Interviewer: The target is a DUF1722 domain-containing protein: MKISHLTQTHWASYKYLVMAHSQVEYNYIRKLFKGNEWSPLKETSYQAALTRALNTPPTIGSLTNAYQHIWGYFKHVATSSEKALFQDYLGHLTLTEDLVRPFLSQLTITYQVPYLLKTKLLFD

The starting design is a 64-residue minibinder: SKLTPEGKAYFMFMGKRLYKEYKEAKKTDKDKGEEALEDFNDFVLVFGDSDPDVVAEAKKQVSQ

Structure prediction before any mutation:
Amino acid sequence: MKISHLTQTHWASYKYLVMAHSQVEYNYIRKLFKGNEWSPLKETSYQAALTRALNTPPTIGSLTNAYQHIWGYFKHVATSSEKALFQDYLGHLTLTEDLVRPFLSQLTITYQVPYLLKTKLLFD
Amino acid sequence: SKLTPEGKAYFMFMGKRLYKEYKEAKKTDKDKGEEALEDFNDFVLVFGDSDPDVVAEAKKQVSQ
């Protein structure tokens, strides 16, 4: 069967959250979505992969990769001050001190980017 | 509701940029090219929920 619109938008909304938690599961799910084929087995595999990813603690590296992907939607419209803040916050990122996530959430609201308003890494 | 003129301009600019990055990335790295195309398709898919007319225009422009 073809991949439904609902399934595609569900993955689109979770992809950066999964990326922040596990590059391995991110790449696994990407493979599940290759082609225009879906099945009960793929749905089960997809849900299991989401669970495994969300049960994997993020690393500074995986968080940085996810935040850099999101930043790509702003870097060409952001002000010099916003670019400087992103670099500063990213440079001070730790697993317990994360100013990047709330900053990117605010930029999404400021610039009203519909794609990112639905992303689970920044909004629930 | 429909995008403002500013939102439409952003979508058209960013859609073209994402598609260009896909075309450049696939020349040197198959997986990065595939990932960039996935990002473009997801970007267009989610914007289609907001403004289908703008999405239709973007798809037309990138197919040239």

Where do they meet?

Designer: Binder helix 1 lies against target Y73, H76 and V77. Helix 2 offers acidic side chains to target K15, R30 and K34, and hydrophobic ones to P114 and Y115. These structures and all binding outcomes are predictions, with no measurements behind them.

Interviewer: Does A58I strengthen or weaken the complex?

Designer: It is predicted to strengthen it, and this candidate becomes the current lead. Position 58, in helix 3, makes no lasting target contact as either residue, so contacts don't explain the gain. Isoleucine may improve the binder's own packing.

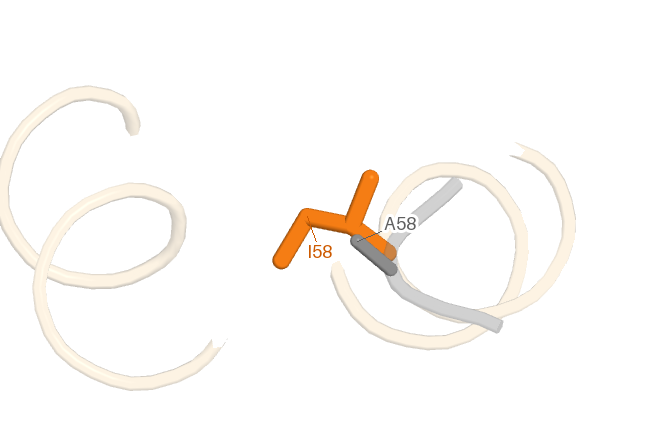
A58I has no target residue close enough to draw; close-ups show old side chains in gray, new ones in orange and target residues in blue. Here and below, any dashes link polar atoms that lie close in one sampled model; the text follows the consensus of the predictions, so the two can differ.

Interviewer: Would ordering F43V give me a better binder than I have now?

Designer: No, a worse one is expected. In helix 2, F43 rests against target Y73 and Y115. Valine reaches only Y115, and binder F47 loses its own Y115 contact. Valine is probably too small to span both tyrosines.

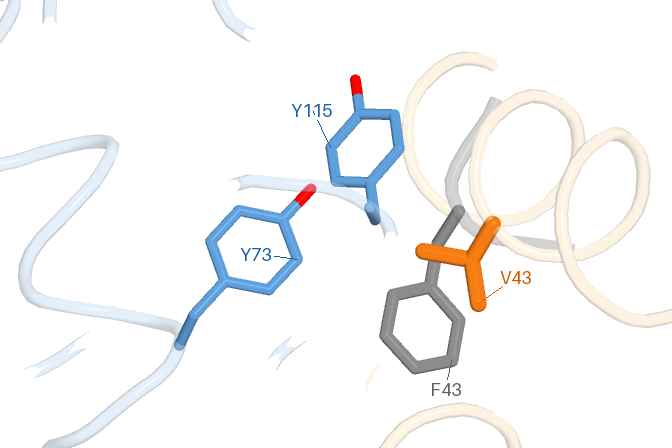
F43V with target Y73 and Y115.

Interviewer: How does predicted affinity change with M14L plus R17S?

Designer: It falls. In helix 1, leucine keeps methionine's contact with target Y73, but serine gives up arginine's hydrogen bond and packing with H76. That lost reach may be the cost, even though binder E21 picks up target K75 and H76, but neither mutation is isolated.

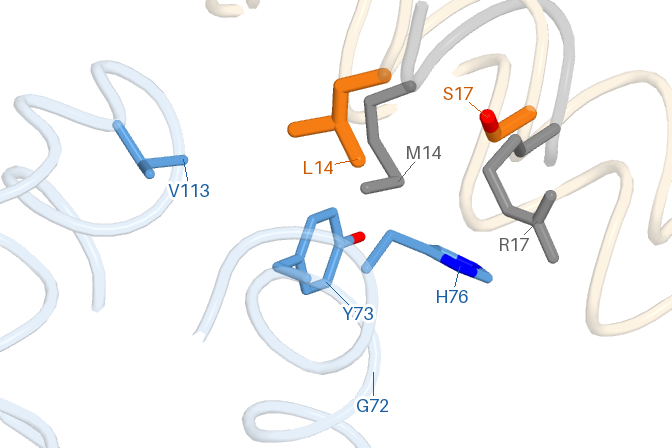
M14L and R17S with target G72, Y73, H76 and V113.

Interviewer: Tell me if R17Q with E21D compromises binding.

Designer: No, predicted binding is intact, and the current lead stays. Glutamine loses the hydrogen bond to target H76 but still lies against it. Further along helix 1, D21 forms a salt bridge to target K75 that E21 lacked, which may compensate.

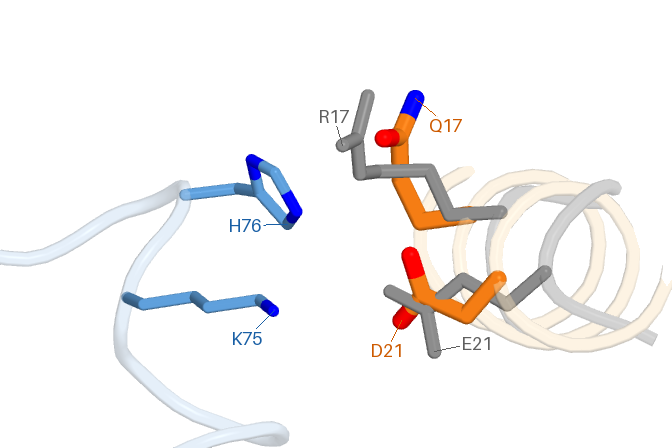
R17Q and E21D with target K75 and H76.

Interviewer: Do Y10L and F47L together strengthen or weaken the complex?

Designer: They strengthen the modelled complex, and both join A58I in the current lead. In helix 1, L10 gives up tyrosine's hydrogen bond to the target's Y73 backbone, keeps V77 and trades V113 for Y111. In helix 2, L47 only grazes target P114, whereas F47 covered V113, P114 and Y115. Binder M14 leaves target Y73, while binder F11 settles onto Q112, V113 and P114. The smaller side chains may make room for F11, though neither can be credited alone.

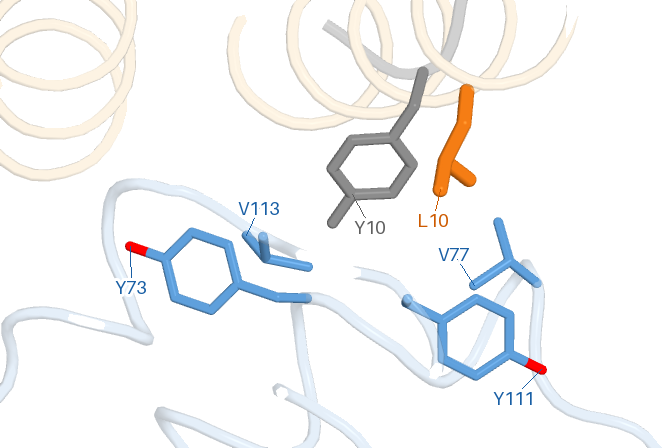
Y10L with target Y73, V77, Y111 and V113.

Interviewer: Would E38D give me a better binder?

Designer: No, an equivalent one is predicted, so it isn't kept. Either acid at this helix 2 position pairs with target R30, suggesting that charge matters more than length.

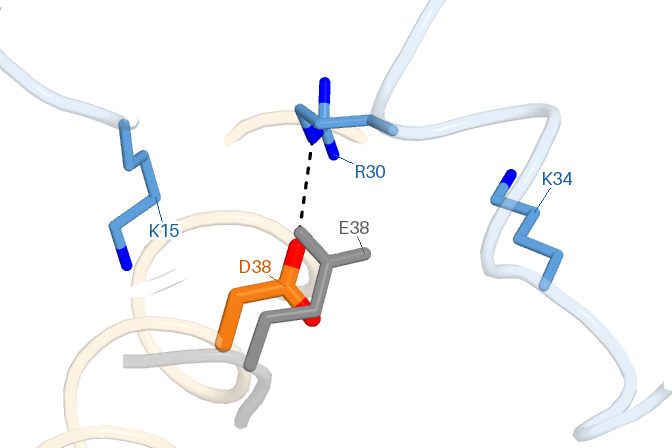
E38D with target K15, R30 and K34.

Interviewer: Describe what F43Y does to predicted affinity.

Designer: It holds steady, and F43 stays. Tyrosine sits against target Y73 and Y115 just as phenylalanine does. Taken with the valine candidate, this suggests that the large ring does the work and the hydroxyl adds little.

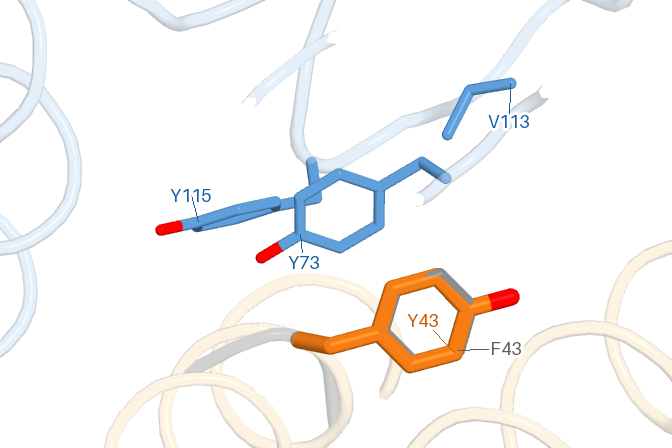
F43Y with target Y73, V113 and Y115.

Interviewer: Does F11Y with E35M compromise binding?

Designer: Yes, predicted binding suffers. In helix 1, Y11 gains a hydrogen bond to the target's Q112 backbone but loses V113. In helix 2, M35 still touches target Y26 and R30, but loses glutamate's hydrogen bonds to Y26 and H69, along with its packing against H69. Removing those polar links is a plausible cause, though either mutation could be responsible.

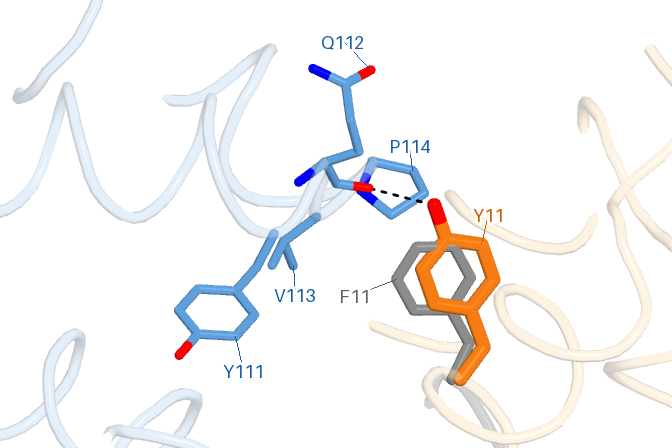
F11Y with target Y111, Q112, V113 and P114.

Interviewer: Is the complex stronger or weaker with F11M?

Designer: Stronger, by prediction, and M11 enters the current lead. Methionine keeps target V113 and P114 while releasing Q112. Elsewhere, binder M14 gains target F74 and binder D39 hydrogen-bonds to H69, although binder V46 leaves P114. A flexible hydrophobic chain may let the helices seat better than a rigid ring does.

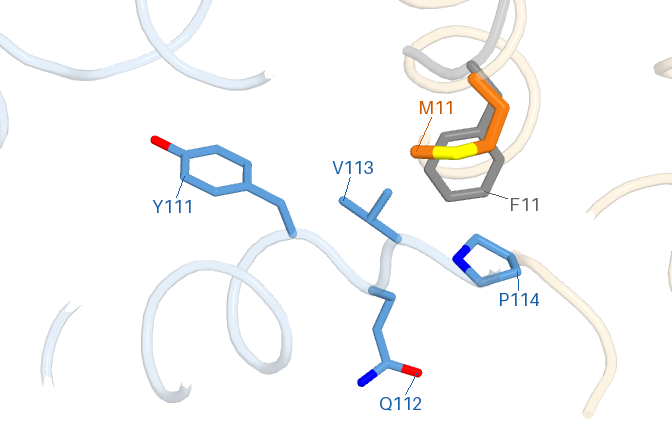
F11M with target Y111, Q112, V113 and P114.

Interviewer: Would ordering L18F with D42E get me a better binder?

Designer: No, a worse one is predicted. Position 18, in helix 1, touches target Y73 either way. In helix 2, E42 keeps aspartate's salt bridge to target K15 and adds a hydrogen bond to Y115. However, binder M14 loses target F74, E35 stops packing against H69, and D39 loses its hydrogen bond to Y16. One or both larger side chains may nudge the interface out of place.

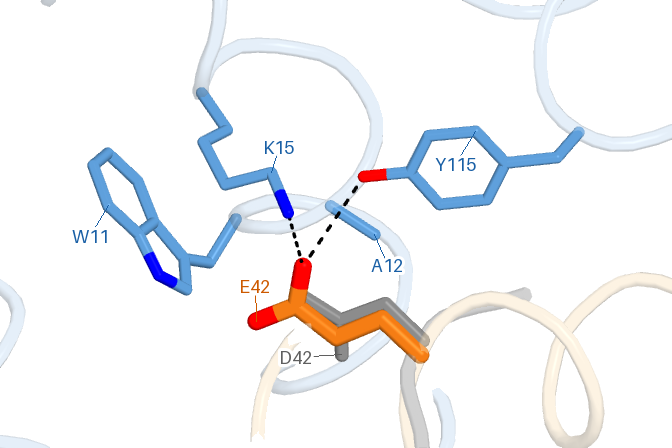
D42E with target W11, A12, K15 and Y115.

Interviewer: What happens to predicted affinity with S50V?

Designer: It stays about level, so S50 remains. In helix 2, valine rests against target P114, which serine only brushes, while binder V46 loses target K118. The changes may offset each other.

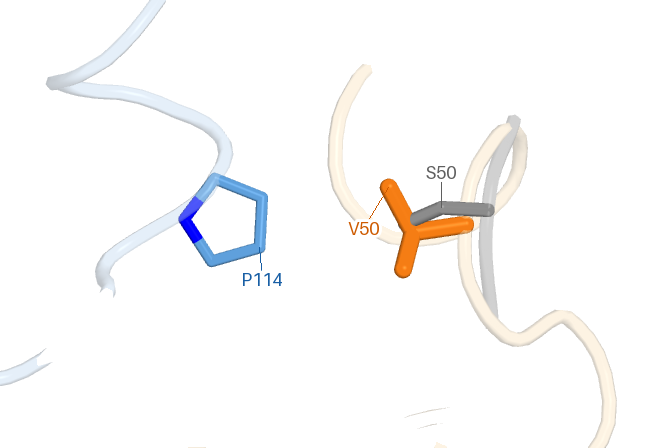
S50V with target P114.

Interviewer: Tell me whether F13L with M14N harms binding.

Designer: No, computed binding is preserved, though neither is carried forward. L13 only skims target H76 and V77, where phenylalanine packed. N14 trades target F74 and V113 for Y73, hydrogen-bonding to its backbone, and binder R17 shifts from target H76 to G72. New backbone hydrogen bonds may make up for the lost hydrophobic contact.

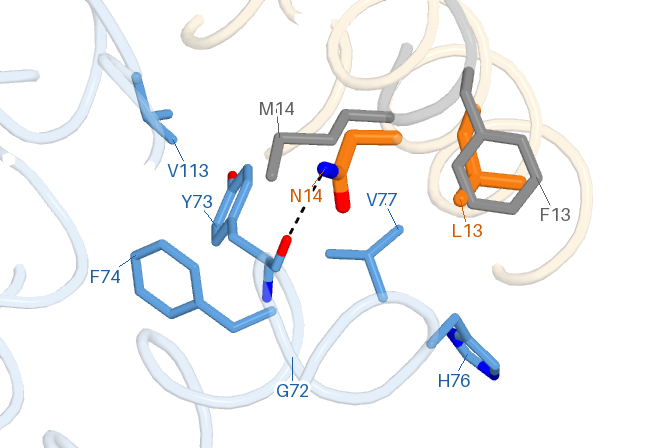
F13L and M14N with target G72, Y73, F74, H76, V77 and V113.

Interviewer: Does D39A strengthen or weaken the complex?

Designer: Neither, in the prediction, and D39 stays. Alanine removes a helix 2 salt bridge to target K15 and hydrogen bonds to Y16 and H69. Those bonds may only just repay the cost of taking aspartate out of water, or binder E21's new links to target K75 and H76 may compensate.

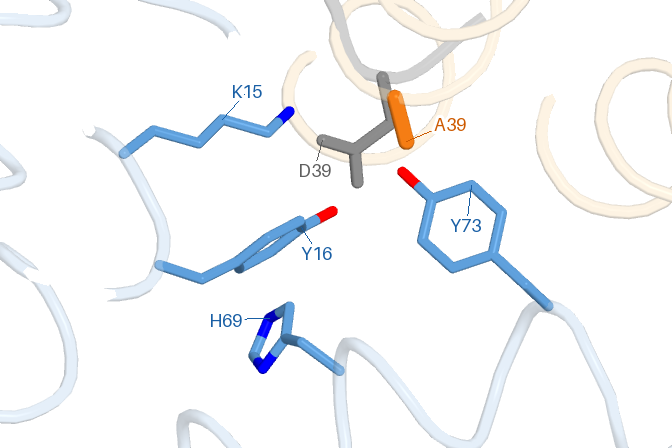
D39A with target K15, Y16, H69 and Y73.

Interviewer: With M11 in place, would E38D give me a better binder?

Designer: No, an equivalent one is again expected, so E38 remains. Aspartate loses glutamate's packing against target R30 but holds the salt bridge, which appears to be enough.

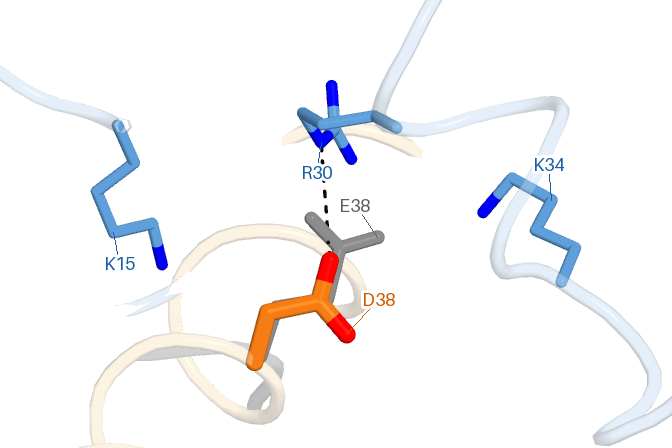
E38D with target K15, R30 and K34.

Interviewer: Describe the change in predicted affinity from R17H.

Designer: It holds steady, and R17 stays. Like glutamine, histidine leans on target H76 without arginine's hydrogen bond, so that bond seems dispensable.

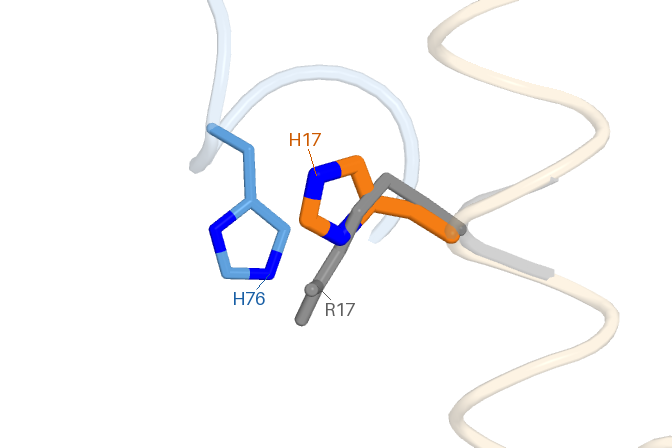
R17H with target H76.

Interviewer: Does L45M compromise binding?

Designer: No, modelled binding is about the same, and the current lead stands. In helix 2, methionine keeps leucine's contacts with target H5 and Q8 and adds T9, while binder V46 loses target K118. Either hydrophobic chain seems adequate.

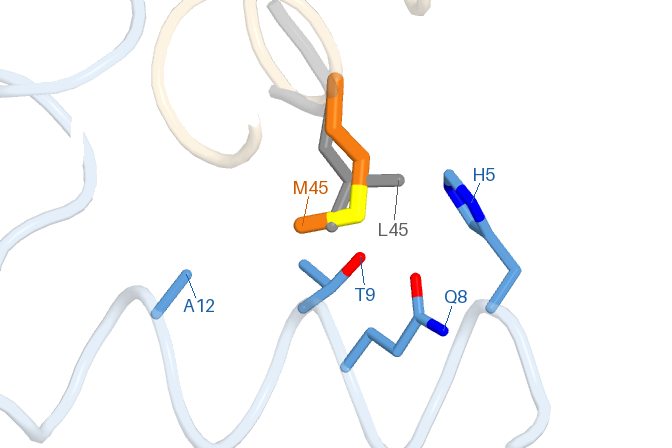
L45M with target H5, Q8, T9 and A12.

Interviewer: Which candidate is best overall?

Designer: The one carrying Y10L, F11M, F47L and A58I. It is predicted to bind far better than the start, and its interface is modelled with confidence: SKLTPEGKALMMFMGKRLYKEYKEAKKTDKDKGEEALEDFNDFVLVLGDSDPDVVAEIKKQVSQ

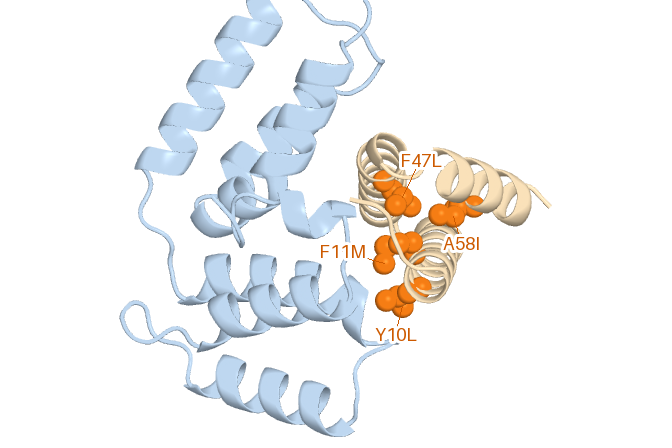
The whole final complex, with the target pale blue, the binder pale orange and the side chains that differ from the start as orange spheres.

Interviewer: What does this target want from a binder?

Designer: The predictions favor medium-sized hydrophobic side chains at binder positions 10, 11 and 47, facing target V77, Y111, V113 and P114, though 10 and 47 are only judged together. They favor an aromatic ring at 43, against target Y73 and Y115, and isoleucine over alanine at 58, away from the interface.

Position 17 seems to need enough length to reach the target around H76. Along helix 2, the best candidate keeps E35 for target Y26 and H69, D42 for K15, and an acid at 38 for R30. Positions 39, 45 and 50 tolerate the replacements tried.

The predictions argue against valine at 43 and against the pairs M14L with R17S, F11Y with E35M, and L18F with D42E. Each of those pairs gains a hydrogen bond somewhere, so a new bond is worth judging alongside what the rest of the interface gives up.